# A nanobody interface on an AbiEii/AbiGii family toxin

A tryptophan, flanked by leucines and charged side chains, marked a mostly helical site on the target, a nucleotidyl transferase of the AbiEii/AbiGii toxin family from Xanthomonadaceae. Nothing was measured in a laboratory: all structures and outcomes were computed predictions.

Target sequence: MFSRPHHQRIETLLQGLDASFLADCGCYFAGGTAIALQLGEFRRSDDIDFVCASVEGYRRLREAVFAKGFEALAKRALPLLRPIRADQYGVRCVLGDAQAPVKFEIVREARIALTPGKERIGGVLLLSREDLFAEKLLANTDRGLDRSTLHRDLIDLLVMQMHWGPIPDAAWRKAREAYGESVDKALGQVSELLRQPARLRECLEAMDCDAGTRAALEAQLLGSH

Starting nanobody: QWQLVESGGGLVQAGGSLRLSCTASGFSFLFSTKGWYRQTAGNEREWVAAIASNGRTKYADSVKGRFTISRDNAKNTVYLQMNSLKPEDTAVYYCAAGSGSDLGDLGEYDYWGQGTPVTVSS

A model of the two together, with the target as the first chain:
């Protein structure tokens, strides 16, 4: 199904998760990998990220992990490089093997209300498109100016607009209710950083962005020049 | 602090052309819908044209084929090229910006410029 070897490995890992249990806890597949896999694998994405929409669901998740470890989340044995840890904010481990580790995280989302999407990857339920946009708006506000992120949250937002249309009104409302005008300020600031051609090229190369998407991003950020 | 600044208005003879500009600051241009409205004395503002963040455009029937909206992302500027002007195009033209999702809805515009007057004489 997916063409990139790392994305094939991620799909195989997702197929081993207990999708019914995760959905019952209000945990939805999200983040950069969920976006990249839906948008033609335009870039490499290395991690599995879920968001948990429910206080009660997160409590159930945490109790299950405490009692059974990673087995609570899996319908079959999966390669586990680091044991699962849970705290009040999230559940974290590393899956895969030493040559191809995959960071795994479920984060309790308390800033905004979330809804599941209608589609699945590897059997797990995706976060709605509207809330994928909202989560990326929040992420860009939190960390978009951090050069170590490669500004991927803004880049993802631009690519999402190319495929799915403008950011939905509800995503704007959710993000601004949580972070106010900082959402808009961060979008402007990160956009200005990426209007430097050498910086944009460096970021797109580091995330292994495909040629077509790279050309479209350069046109949007740099204009005719 | 965001703002929208219009320019390019003036007096022109019927059949002539003008190009309006609207420069945005303090707001992310790449993720907003921009629009042009116009207003004559004693009337409500009338929508003229809009351009979405992804470049799609829409026009009021009264200006289709004569007006073209465009954007320059590098300059945070949106343009309205007005050709074949008629006396009924006389109005104050306002630039507006909002985070609306789809041109079909034309969204709520959160920000407005101060307006630039256009007079088309016969």
């Amino acid at each position: 199904m997916f063409s990139r070897p790392h994305h094939q490995r991620i799909e195989t890992l997702l197929q081993g998760l207990d999708a019914s249990f995760l959905a019952d806890c209000g945990c939805y597949f999200a983040g950069g990998t969920a976006i990249a896999l839906q948008l033609g694998e335009f870039r490499r994405s290395d991690d599995i990220d879920f968001v948990c929409a429910s206080v009660e669901g997160y409590r159930r998740l945490r109790e299950a992990v405490f009692a059974k470890g990673f087995e609570a989340l899996a319908k079959r044995a999966l390669p586990l490089l680091r044991p699962i840890r849970a705290d009040q904010y999230g559940v974290r481990c590393v899956l895969g093997d030493a040559q191809a580790p995959v960071k795994f995280e479920i984060v309790r989302e308390a800033r905004i209300a979330l809804t599941p999407g209608k589609e699945r990857i590897g059997g797990v339920l995706l976060l709605s498109r509207e809330d994928l946009f909202a989560e990326k708006l929040l992420a860009n506000t939190d960390r978009g100016l951090d050069r170590s992120t490669l500004h991927r949250d803004l880049i993802d937002l631009l690519v999402m607009q190319m495929h799915w249309g403008p950011i939905p009104d509800a995503a704007w409302r959710k993000a601004r209710e949580a972070y106010g005008e900082s959402v808009d300020k961060a979008l402007g600031q990160v956009s200005e950083l990426l209007r430097q051609p050498a910086r944009l090229r460096e970021c797109l190369e580091a995330m292994d962005c495909d040629a077509g998407t790279r050309a479209a991003l350069e046109a949007q950020l740099l204009g005719s020049h | 602090q965001w703002q929208l600044v219009e320019s390019g208005g003036g007096l022109v003879q019927a059949g002539g052309s003008l190009r309006l500009s609207c420069t945005a600051s303090g707001f992310s241009f790449l993720f907003s819908t921009k629009g042009w409205y116009r207003q004559t004395a004693g009337n409500e503002r009338e929508w003229v044209a809009a351009i979405a963040s992804n470049g799609r455009t829409k026009y009021a029937d009264s200006v289709k084929g004569r007006f073209t909206i465009s954007r320059d992302n590098a300059k945070n500027t949106v343009y309205l090229q007005m050709n074949s002007l008629k006396p009924e195009d006389t109005a104050v033209y306002y630039c507006a910006a909002g985070s609306g999702s789809d041109l079909g809805d034309l969204g709520e515009y959160d920000y407005w410029g101060q307006g630039t007057p256009v007079t088309v004489s016969s």

Numbering is sequential along each chain, without an antibody scheme; residues named here above 150 belong to the target, and the rest to the nanobody. Each mutant was built from and compared with the current lead, initially the starting nanobody.

## CDR1 and CDR3 around W172

The first mutant combined F27Y and F31Y in CDR1. F27 had rested against D184, while F31 sat in a pocket of L154, L157, L158, Q161, I167, W172 and L187. The mutant ranked far lower and could not be placed reliably on the target. A hydroxyl may have suited this largely nonpolar pocket poorly, although neither change was isolated.

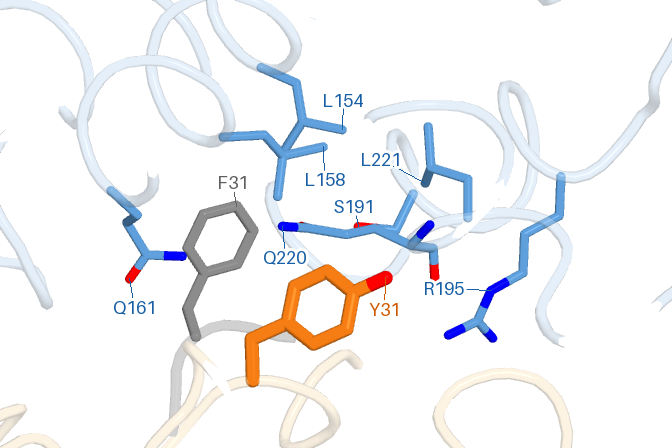
F31Y is overlaid on the earlier pose near L154, L158 and Q161, with the old side chain gray, the new one orange and target residues blue. Throughout, dashed lines are the polar contacts of just the one model drawn; the description keeps to bonds found in a majority of the models.

In CDR3, G100D and D110E altered residues that had only grazed D169 and R176, respectively. Predicted binding was far worse, with no dependable pose. An added carboxylate near D169 may have been repelled, or the loop may have needed glycine's flexibility.

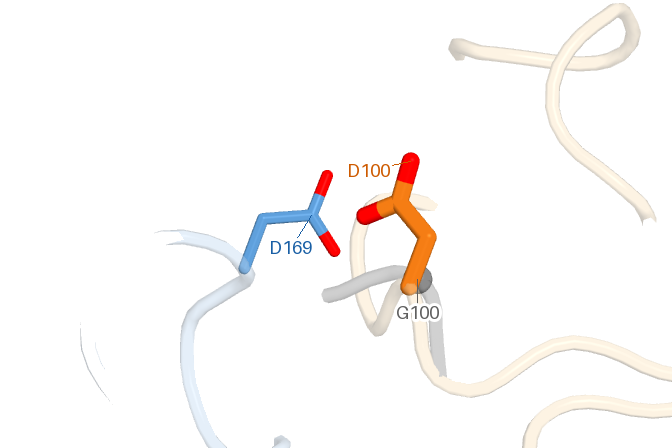
G100D is shown with target D169.

F31L changed the pocket residue, and G100R the glycine bordering D169. This pair was expected to be a far weaker binder, and its placement was uncertain. Leucine might have filled the pocket less fully than an aromatic ring, but the arginine could also have been responsible.

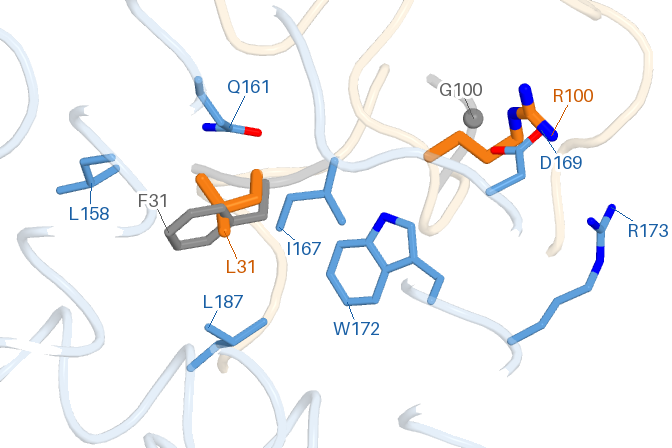
F31L and G100R are overlaid on the earlier pose with L158, D169 and W172.

Next came F27Q, N54R and S101E. F27 had touched D184, N54 in CDR2 had lain against P166, and the S101 backbone had hydrogen-bonded to D169. The mutant ranked far lower and lacked a credible pose. Repulsion between glutamate and D169 was one possible cause.

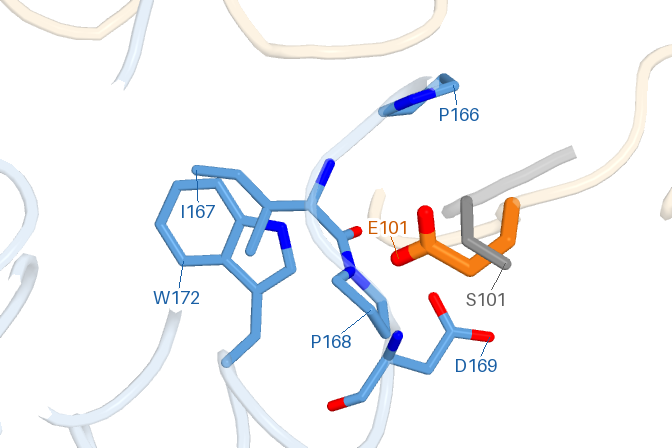
S101E is overlaid on the earlier pose near P166, D169 and W172.

S99T and D102R both lay in CDR3. S99 had contacted W172, bonding to it through the backbone, and had hydrogen-bonded to R176; D102 had no lasting target contact. The mutant was predicted to bind better and became the current lead. T99 lost the backbone bond but kept the R176 bond and pressed against both W172 and R176. Its extra methyl plausibly improved packing, though the charge reversal at 102 may have contributed.

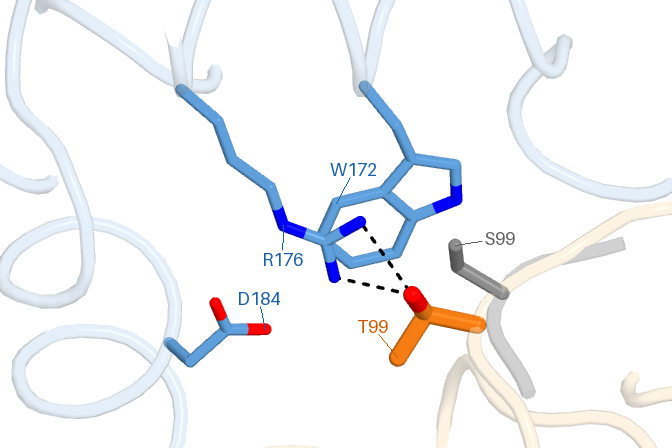
S99T is shown with W172, R176 and D184.

## The hydrophobic pocket and its rim

F27Q was then paired with L30T. F27 had only brushed D184, whereas L30 had leaned on L158 and made a backbone hydrogen bond to Q161. The pair ranked far lower, without a trustworthy pose. The shorter, more polar threonine may have covered L158 poorly.

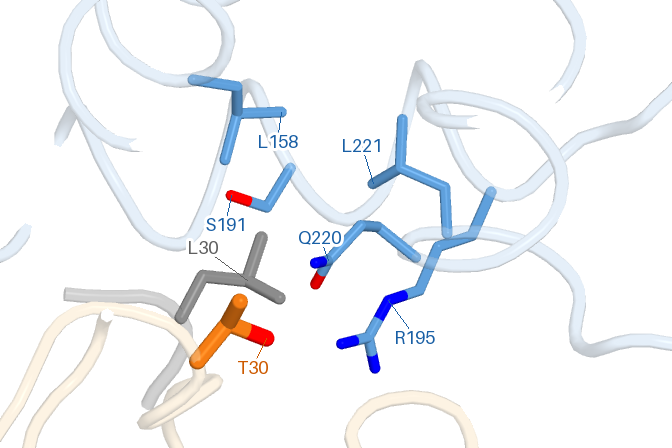
L30T is overlaid on the earlier pose near L158, R195 and L221.

S53G and T99A removed two hydroxyls: S53 in CDR2 had hydrogen-bonded to Q161, and T99 to R176 while also contacting W172. A weaker binder was expected. G53 scarcely reached Q161, and A99 made only a backbone bond to W172. The lost contacts probably outweighed a bond gained between framework N73 and the Q220 backbone.

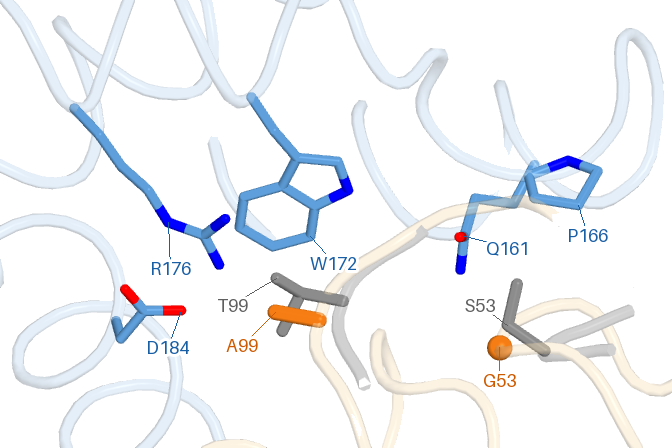
T99A and S53G are shown with Q161, W172 and R176.

F31N replaced the ring in the pocket, and R102K a residue without a steady target partner. The mutant was predicted to bind far worse, and no reliable complex emerged. A small polar amide among the target's leucines was the likelier cause.

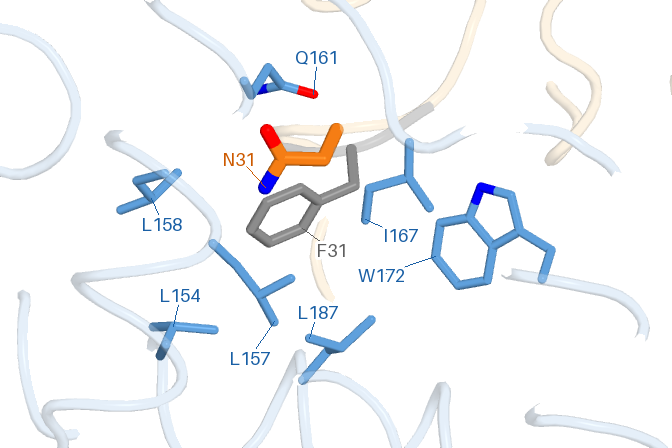
F31N is overlaid on the earlier pose amid L154, L157, L158 and W172.

Another mutant carried F27Y, at the light contact with D184, and T99V, where threonine had engaged W172 and R176. It ranked lower. Y27 lay against D184 and K185, and the nanobody's E108 no longer sat near the like-charged D169. V99 preserved the packing but lost the R176 hydrogen bond. Because valine resembles threonine in shape, this suggested a role for the hydroxyl, although a cost from Y27 was not excluded.

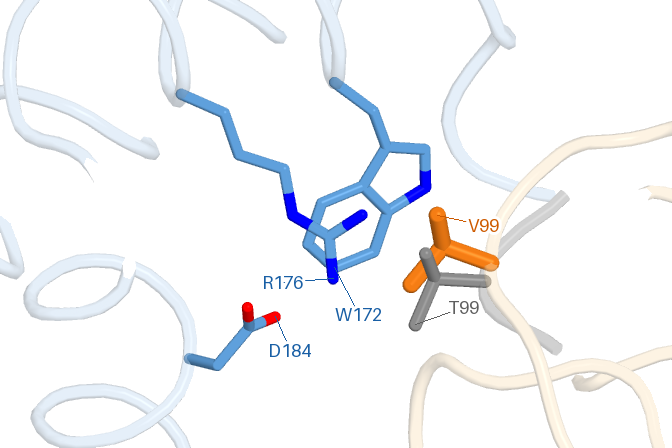
T99V is shown with W172, R176 and D184.

S28I and K34M changed CDR1, where S28 had touched L187 and K34 had made no consistent target contact. This mutant ranked far higher and was carried forward. I28 spanned W172, D184 and L187, and N73 gained contact with Q220. Isoleucine probably extended the nonpolar surface beside F31, while M34 may have acted indirectly.

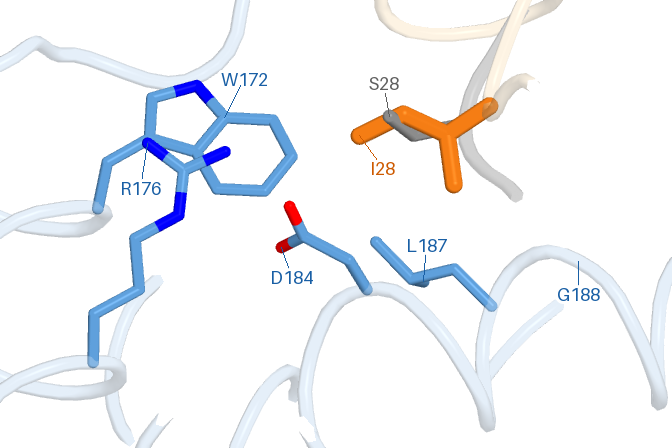
S28I is shown with W172, D184 and L187.

## CDR2, CDR3 and the edge from Q161 to D169

G100Q and E108L both concerned D169, which G100 had skimmed and E108 had approached with a like charge. The ranking was essentially unchanged, and the current lead was retained. Q100 still only skimmed D169, and L108 had no stable contact. Glycine thus appeared dispensable at 100, at least in this background, and removing the charge brought no evident net gain.

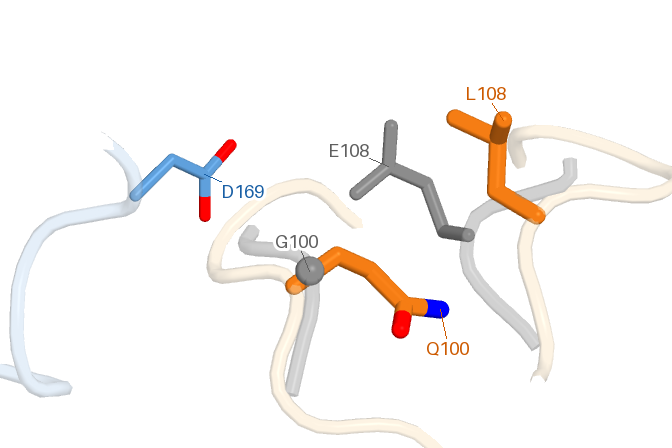
G100Q and E108L are shown with D169.

S53R, G100F and S101I enlarged three small residues. S53 had bonded to Q161, G100 had bordered D169, and S101 had bonded to D169 through both backbone and side chain. The mutant was expected to be a far weaker binder, with its position unresolved. Crowding or the loss of the serine hydroxyls could have explained this.

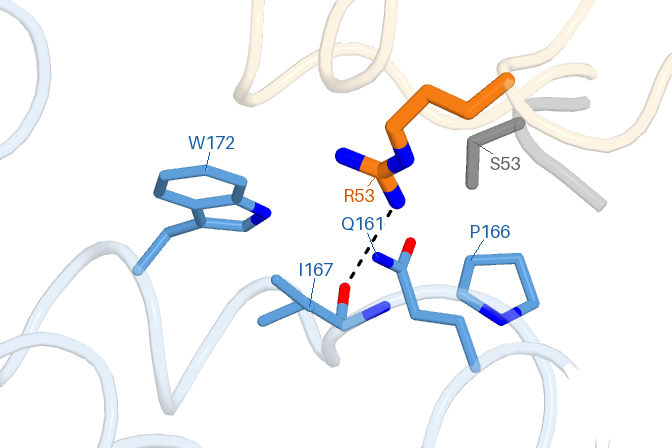
S53R is shown with Q161, P166, I167 and W172.

S53G, N54V and G100R altered the Q161 hydrogen bond, the P166 contact and the slight D169 contact, respectively. Together they ranked far lower. G53 just reached Q220, V54 lay against Q161, and R100 hardly engaged D169 despite its opposite charge. Backbone bonds from L30 to Q161 and from framework A74 to R195 and Q220 also disappeared, suggesting that the nanobody had shifted on the site.

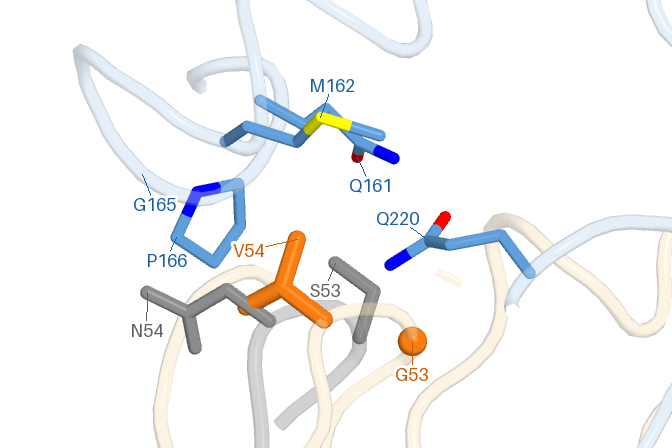
N54V and S53G are shown with Q161, P166 and Q220.

K58E in CDR2 accompanied G107S and E108S in CDR3. K58 and G107 had lacked persistent target contacts, and E108 had sat near D169. Predicted to bind better, this mutant became the current lead. None of the new residues touched the target steadily. Reduced repulsion may have helped, but the E108L mutant had removed the same charge without benefit, so the contacts did not explain the gain.

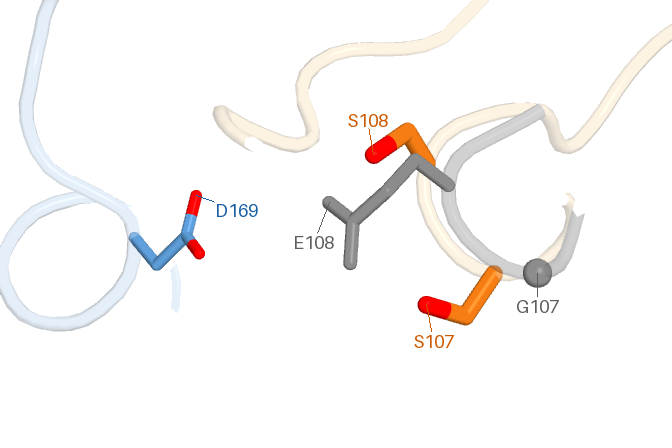
E108S and G107S are shown with D169.

## CDR1 against the target's leucines

F31S and N54A shortened the side chains that had filled the pocket and touched P166. The mutant ranked far lower and had no well-defined pose. Serine probably left the pocket unfilled, consistent with every other mutant lacking F31, though each carried a second change.

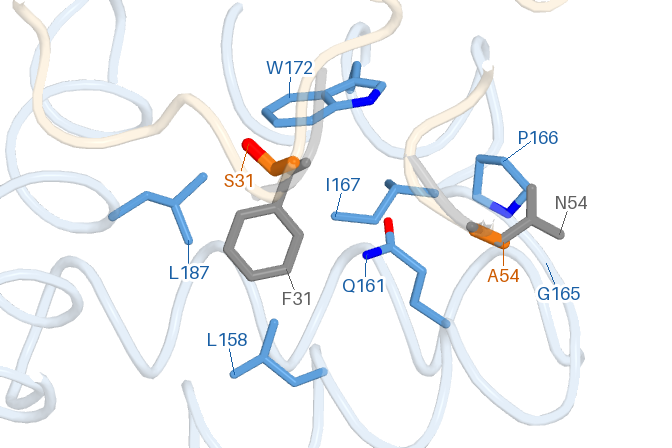
F31S and N54A are overlaid on the earlier pose with L158, P166 and W172.

I28W and L30Q replaced the isoleucine against W172, D184 and L187 and the leucine against L158. Binding was predicted to be far worse, and the complex could not be modelled with confidence. Tryptophan may have been too bulky, or glutamine too polar for L158.

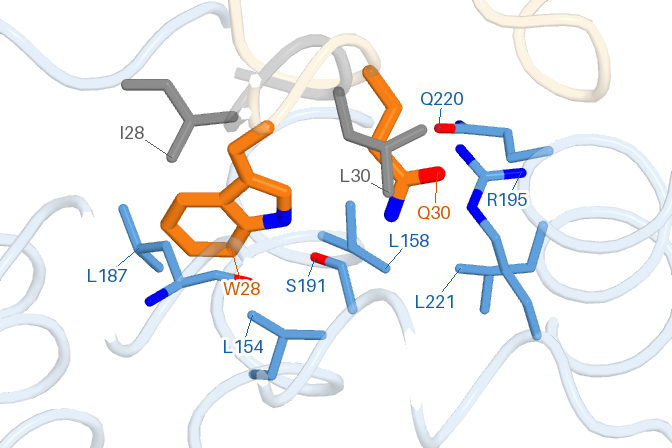
I28W and L30Q are overlaid on the earlier pose with L154, L158 and L187.

## The whole interface

The best design carried S28I, K34M, K58E, S99T, D102R, G107S and E108S. It ranked far higher than the start, and its interface was predicted with confidence.

Final nanobody: QWQLVESGGGLVQAGGSLRLSCTASGFIFLFSTMGWYRQTAGNEREWVAAIASNGRTEYADSVKGRFTISRDNAKNTVYLQMNSLKPEDTAVYYCAAGTGSRLGDLSSYDYWGQGTPVTVSS

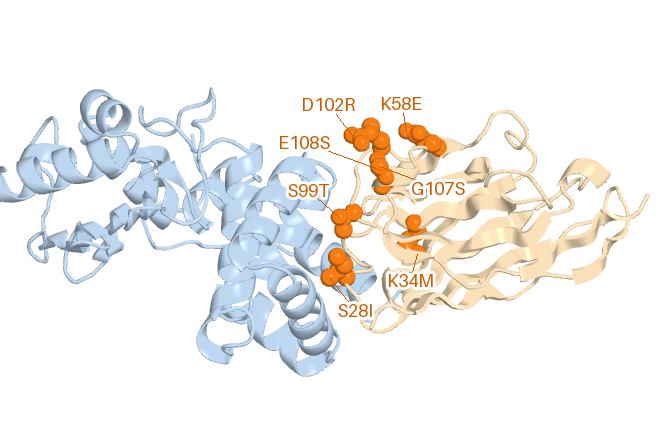
The final complex is shown with the target pale blue, the nanobody pale orange and side chains that differ from the start as orange spheres.

The predictions favored a nonpolar CDR1 core: phenylalanine at 31 in the leucine-rich pocket, leucine at 30 against L158, and isoleucine at 28 beside W172 and L187. Around it they favored small hydroxyl-bearing residues, with S53 bonding to Q161, T99 to R176 and S101 to D169. N54 rested on P166, while framework N73, A74 and N76 engaged the patch around R195 and Q220.

Because changes always came in groups, these preferences remained inferences. The predictions argued against replacing F31, even with tyrosine or leucine, and against polar residues at 30, a very large ring at 28, added acids near D169, and removing the hydroxyls at 53, 99 and 101.